# Minibinder replacements against a DUF1844 domain

The target was a DUF1844 domain-containing protein from a Planctomycetota bacterium.

Target sequence: MSDTVPPATFLNFLSGLASQALMQFGEIPSPITGERAVNPAYARYTVQLLEVLAQKTAGNRSPEEETYLMAMLTDLRSRLELLPPAERP

Starting binder: SSSSSEIRRRARELMLQFWMDADFLELIRRLILSRAALRAARRKGEGDDDDDDDTEEDLERAIADVMRQMRRYVARFREAYERLLRSQ

A model of the two together, with the target as the first chain:
Amino acid sequence: MSDTVPPATFLNFLSGLASQALMQFGEIPSPITGERAVNPAYARYTVQLLEVLAQKTAGNRSPEEETYLMAMLTDLRSRLELLPPAERP
Amino acid sequence: SSSSSEIRRRARELMLQFWMDADFLELIRRLILSRAALRAARRKGEGDDDDDDDTEEDLERAIADVMRQMRRYVARFREAYERLLRSQ
Repeated sequence: MSDTVPPATFLNFLSGLASQALMQFGEIPSPITGERAVNPAYARYTVQLLEVLAQKTAGNRSPEEETYLMAMLTDLRSRLELLPPAERP
Repeated sequence: SSSSSEIRRRARELMLQFWMDADFLELIRRLILSRAALRAARRKGEGDDDDDDDTEEDLERAIADVMRQMRRYVARFREAYERLLRSQ
């Protein structure tokens, strides 16, 4: 594991949220349990957080931030559509 | 000295470090951008271009490799976390 703390950037913040979503979609194992599990309610919430960030930062993103955020949202939205409904967890 | 409550506090600190690891964040970025490139390549391939099959296969292999590296990172973190819990 790296000993360096990454720079506090919007790109790195987005990557942190994406890693949470990937675990909640069951794509990588939880560091707490070591197991892969789908958590639809939290996956949906994390994508909603990214949507809120997109709205709140609109017009104030660099080209690199724009490309990364849009790629991330496109990817996670498509995965979200494959999940069962969250209304009955 | 290692009390049960001190070990739990150190375990929480290790978990925070997991989420902030620069190498792991870079793997996440590579995954997201590679999946975007794969989607773009697949849109071009819908036009009868056989060359896109090789490009798609390369991207699929790269994505699988990034996924494998991310899973290895979590496994190494899990090993460190379990070692801490056993150290008392």

All structures and binding effects reported here were computed, and none was measured.

## The target's Pro31 loop and nearby helices

With F18L, R39H and R78L, recognition of the target was predicted to deteriorate. Binder Leu18 no longer reached target Met23, binder His39 lost arginine's salt bridge to target Asp75, and binder Leu78 could not hydrogen-bond to the target loop's backbone. The starting design remained the template, the best design so far, on which each step was built.

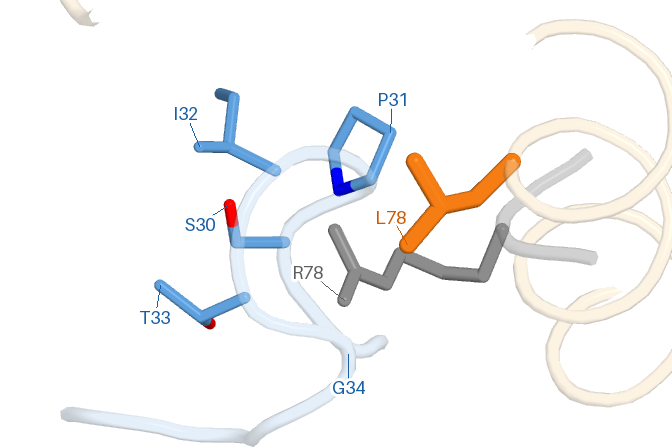
R78L beside target Pro31 to Gly34, with the old side chain gray, the new one orange and target residues blue. These views use one predicted model apiece and draw its polar contacts as dashes; only those that persist from model to model count as bonds in the text.

F18E, L25F and L31M were likely detrimental to binding. Binder Phe25 added target Gly16 to its neighbors, and binder Met31 kept target Leu22. Binder Glu18, however, left target Met23 and Pro31, nonpolar partners probably ill suited to a carboxylate.

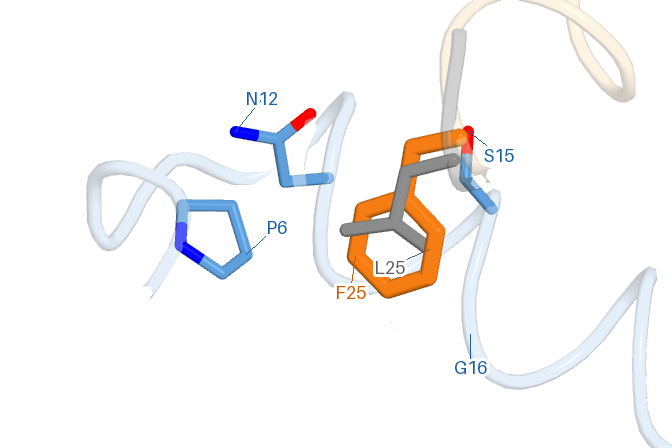
L25F with target Pro6, Asn12, Ser15 and Gly16.

Computation placed V74R, F77Y and A80G below the template. Binder Arg74 lay against target Pro29 and Pro31, while binder Tyr77 lost target Met1. Binder position 80 made no lasting contact either way, although glycine may have weakened the third helix.

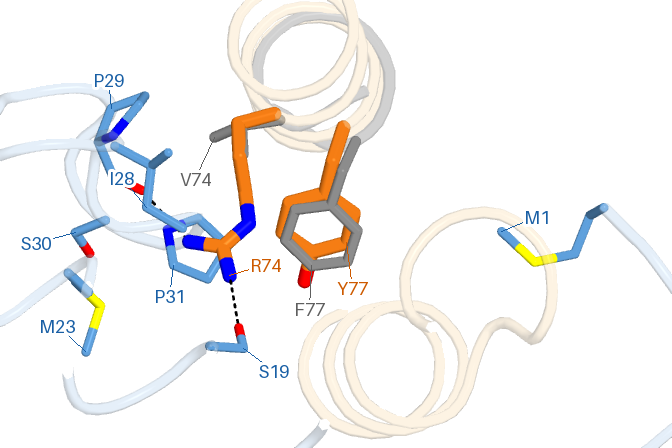
V74R and F77Y near target Met1, Pro29 and Pro31.

## Around target Glu27 and Asp75

After R35L and M67L, predicted recognition was essentially unaltered, and neither was kept. Binder Leu35 gave up salt bridges to target Glu27 and Asp75 but also removed a positive charge near target Arg79. Binder Leu67 still met target Glu27, which now paired with binder Arg71, perhaps compensating.

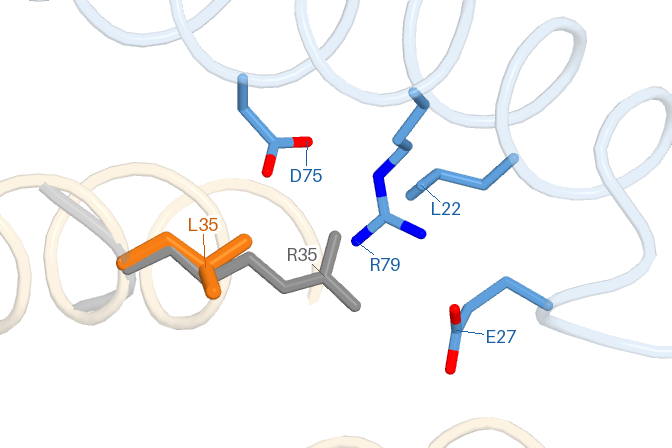
R35L among target Glu27, Asp75 and Arg79.

L25E with R35L was expected to harm binding. Binder Glu25 kept target Pro6 and Asn12 but lost Ser15. Since R35L had just been tolerated, the charge at binder position 25 was the likelier cause.

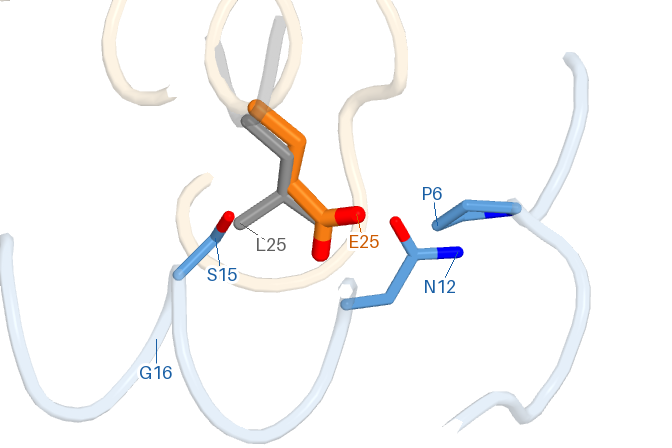
L25E beside target Pro6, Asn12 and Ser15.

I32W, R35Y and R78W fell far below the template in the predictions. Binder Trp32 reached target Ala18, Leu22, Asp75 and Leu76, binder Tyr35 traded its salt bridges for a hydrogen bond to target Arg79, and binder Trp78 spread along the target loop. These gains did not explain the result, though binder Leu31 parting from target Leu22 hinted at crowding.

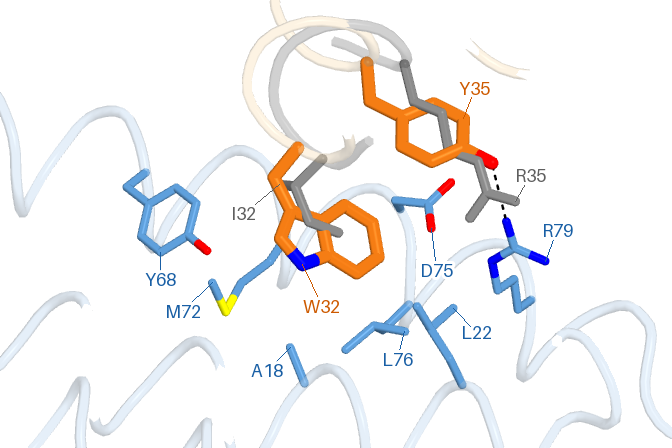
I32W and R35Y near target Leu22, Met72, Asp75 and Arg79.

## The target's N-terminus and adjoining surface

With A22S and Y73R, recognition was predicted to stay about the same, so the template stood. Binder Ala22 had only grazed target Ser2 and Pro6, and serine made no lasting contact. Binder Arg73 dropped tyrosine's contact with target Met1, suggesting that it mattered little.

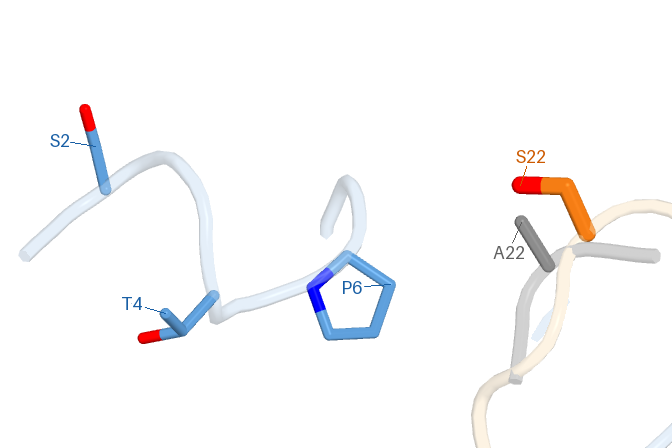
A22S near target Ser2, Thr4 and Pro6.

M15S, F24W and L31K were likely very detrimental to binding. Binder Ser15 largely withdrew from target Pro31 and Ile32, binder Trp24 hydrogen-bonded to target Ser19, and binder Lys31 paired with target Glu27. Binder Met70 also lost target Ile28. A bulky ring and a charge beside target Leu22 may have disturbed the nonpolar packing.

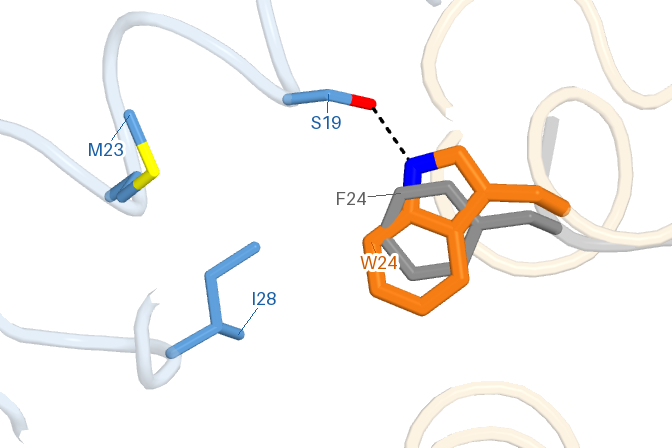
F24W with target Ser19, Met23 and Ile28.

F24Y and V74I came out about level with the template computationally and were dropped. Binder Tyr24 hydrogen-bonded to target Ser19, and the longer binder Ile74 reached target Ile28 as well as Pro29. Losses elsewhere, including binder Leu31's contact with target Leu22, may have offset these gains.

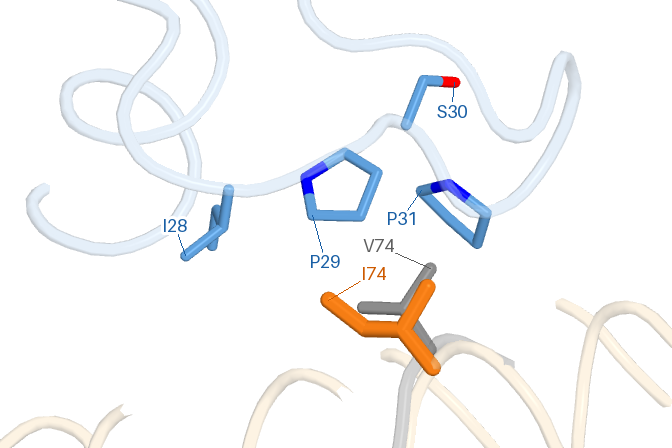
V74I beside target Ile28 to Pro31.

Under I28F, R35Q and R71L, predicted recognition deteriorated sharply. The complex could not be modelled reliably, leaving only the old contacts to interpret. Binder Ile28 had sat against target Ser15 and Ser19, where a ring might not fit, and both replaced arginines had made polar contacts with target Glu27.

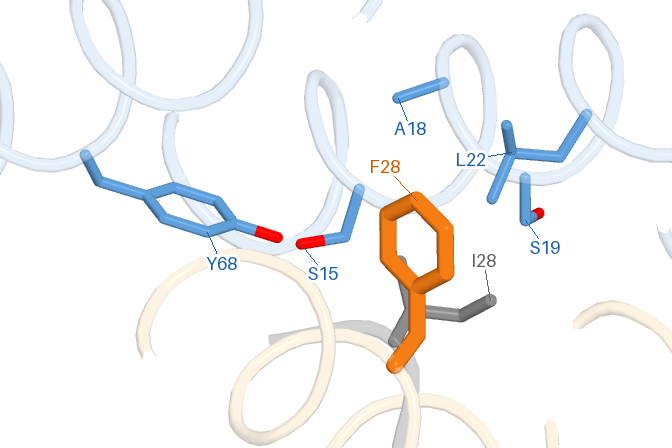
I28F near target Ser15, Ala18, Ser19 and Leu22.

M15D with V74I was likely neutral for binding and was not retained. Binder Asp15 only brushed target Ile32, while binder Ile74 again reached target Ile28. Either binder Met15 contributed little, or the isoleucine made up for its loss.

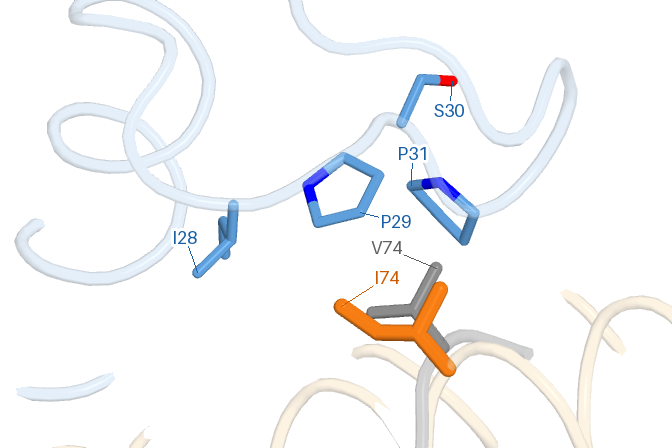
V74I with target Ile28, Pro29 and Pro31.

Computation put A22H, L33M and A80S roughly level with the template, which stayed. Binder His22 settled against target Pro6, binder Met33 preserved leucine's nonpolar contact with target Tyr68, and binder Ser80 remained outside the interface.

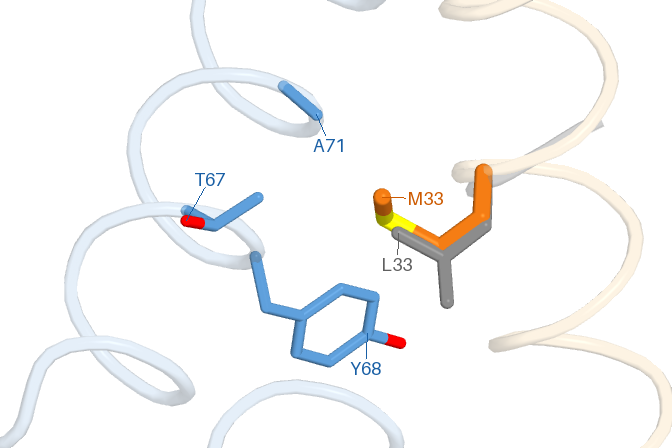
L33M beside target Thr67, Tyr68 and Ala71.

With F18E and L31E, recognition was predicted to deteriorate greatly, and no dependable binding arrangement emerged. The original binder residues had covered target Met23, Pro31 and Leu22. Burying carboxylates against such nonpolar groups would strip away water without supplying polar partners.

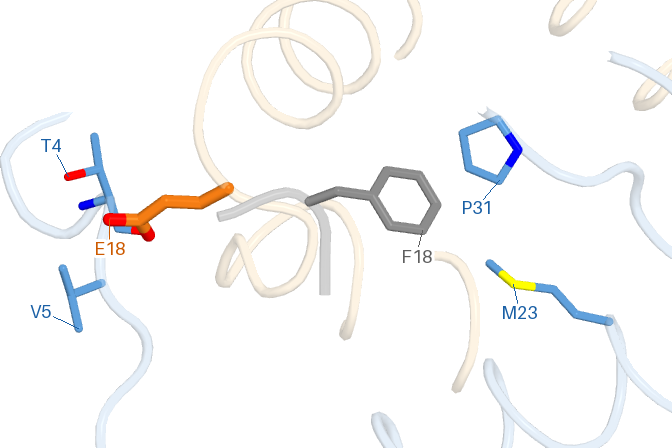
F18E near target Met23 and Pro31.

D21T, D23Q and M67V were expected to be strongly detrimental to binding. The placement of the binder was again uncertain. Binder Asp21 had hydrogen-bonded to the backbone of target Ser2, binder Asp23 had skimmed that residue, and binder Met67 had touched target Glu27. These modest contacts hardly explained the drop; the turn between the binder's first two helices may have suffered.

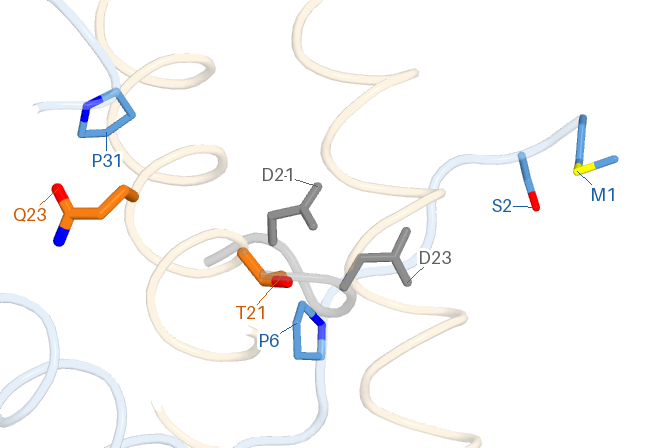
D21T and D23Q near target Met1, Ser2 and Pro6.

## The target's helical face and flanking loops

W19K with I32F was computed to rank above the template and became the new one. Binder Lys19 gave up tryptophan's contacts with target Gln20 and Met23. Binder Phe32 kept target Met72 and exchanged Tyr68 and Ala71 for Ala18, Leu22, Asp75 and Leu76. The ring plausibly filled this mostly nonpolar site better than isoleucine, without tryptophan's bulk, but neither replacement was tested alone.

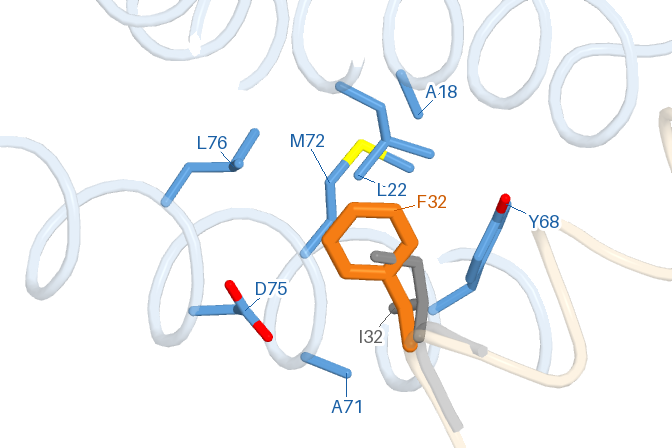
I32F among target Ala18, Leu22, Met72, Asp75 and Leu76.

After M20L and A22G, predicted recognition continued much as before, and both were set aside. Binder Leu20 met target Pro6 just as methionine had, and binder Gly22 stayed marginal, grazing target Ser2.

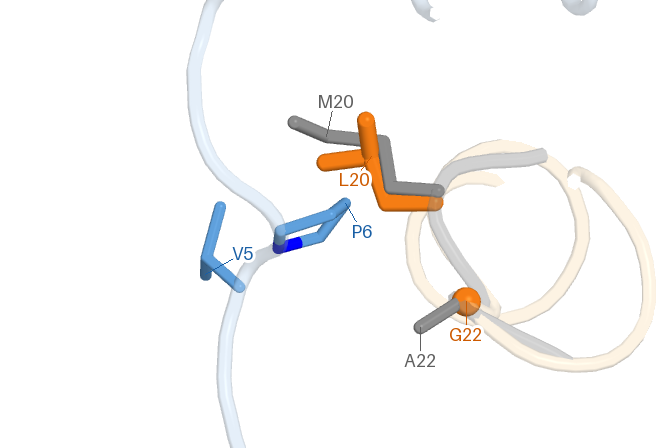
M20L and A22G near target Val5 and Pro6.

R35A, R39T and V74I were likely detrimental to binding. Binder Ile74 reached target Ile28 but lost Pro31. Binder Ala35 and Thr39, short and uncharged, left target Asp75 without either arginine partner, probably the greater cost.

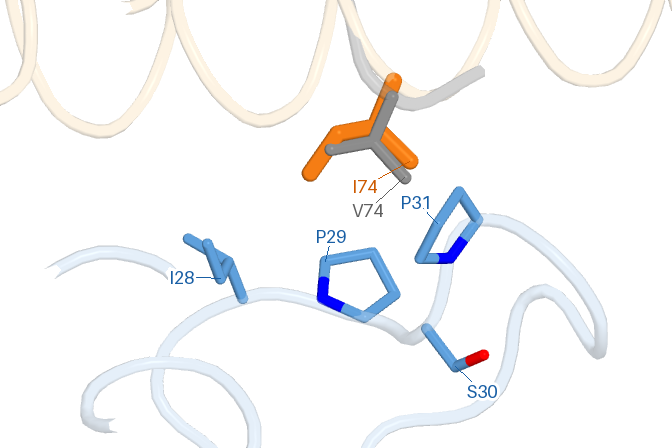
V74I near target Ile28, Pro29 and Pro31.

The calculations placed F18R and L31A below the template. Binder Arg18 did not hold target Met23 or Pro31, and binder Ala31 was too short to reach target Leu22. Binder Met15, Phe77 and Tyr81 also lost contacts with the target loop, suggesting a wider loosening.

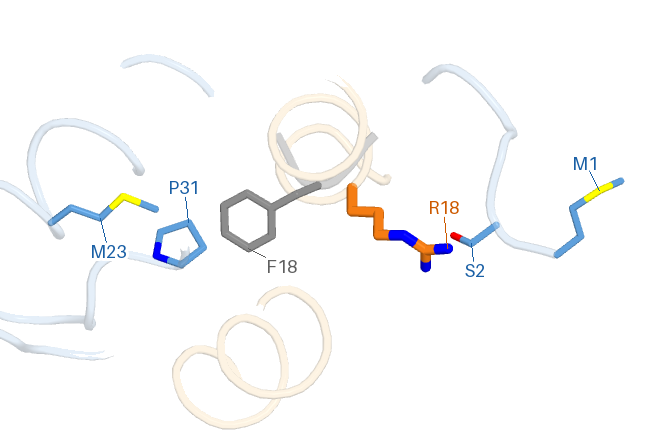
F18R near target Met23 and Pro31.

With V74I, F77Y and R78H, recognition was predicted to improve, and all three were carried forward. Binder Ile74 spanned target Ile28, Pro29 and Pro31, while binder Tyr77 only skimmed target Met1 and Pro31. Binder His78 hydrogen-bonded to the backbone of target Pro31 and Ile32, where the template's arginine had bonded to Thr33. A compact polar ring may suit this loop, making R78H a plausible contributor, though no variant isolated it.

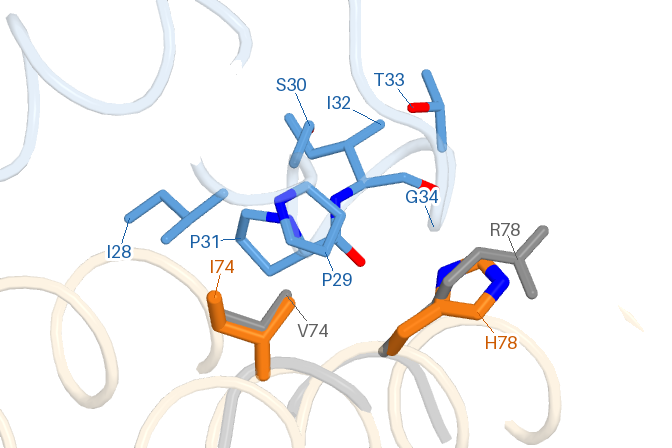
R78H and V74I along target Ile28 to Gly34.

## The whole interface

The best design carried W19K, I32F, V74I, F77Y and R78H. It was predicted to bind better than the starting design, with a confidently modelled interface.

Final binder: SSSSSEIRRRARELMLQFKMDADFLELIRRLFLSRAALRAARRKGEGDDDDDDDTEEDLERAIADVMRQMRRYIARYHEAYERLLRSQ

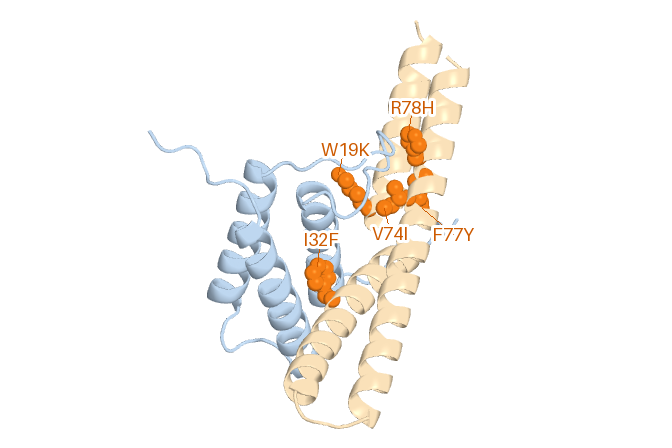
The final complex, with the target pale blue, the binder pale orange and side chains that differ from the start as orange spheres.

Because replacements always came in groups, the preferences drawn from them remained inferences. The predictions favored a nonpolar center: binder Phe32 against target Ala18, Leu22, Met72 and Leu76, with binder Leu31 also on target Leu22, binder Leu25 and Ile28 around target Ser15, and binder Phe18 across target Met23 and Pro31. Every variant that altered binder Phe18 or Leu31 fared worse.

Along the target loop, the predictions favored binder Ile74 over target Ile28, Pro29 and Pro31, together with binder His78 hydrogen-bonding to the backbone. Target Asp75 appeared to want a positive partner, with binder Arg39 seeming less dispensable than Arg35. Binder positions 22 and 73 looked permissive. The predictions argued against charges at binder positions 18, 25 and 31, removing both arginines facing target Asp75, and adding several bulky aromatics at once.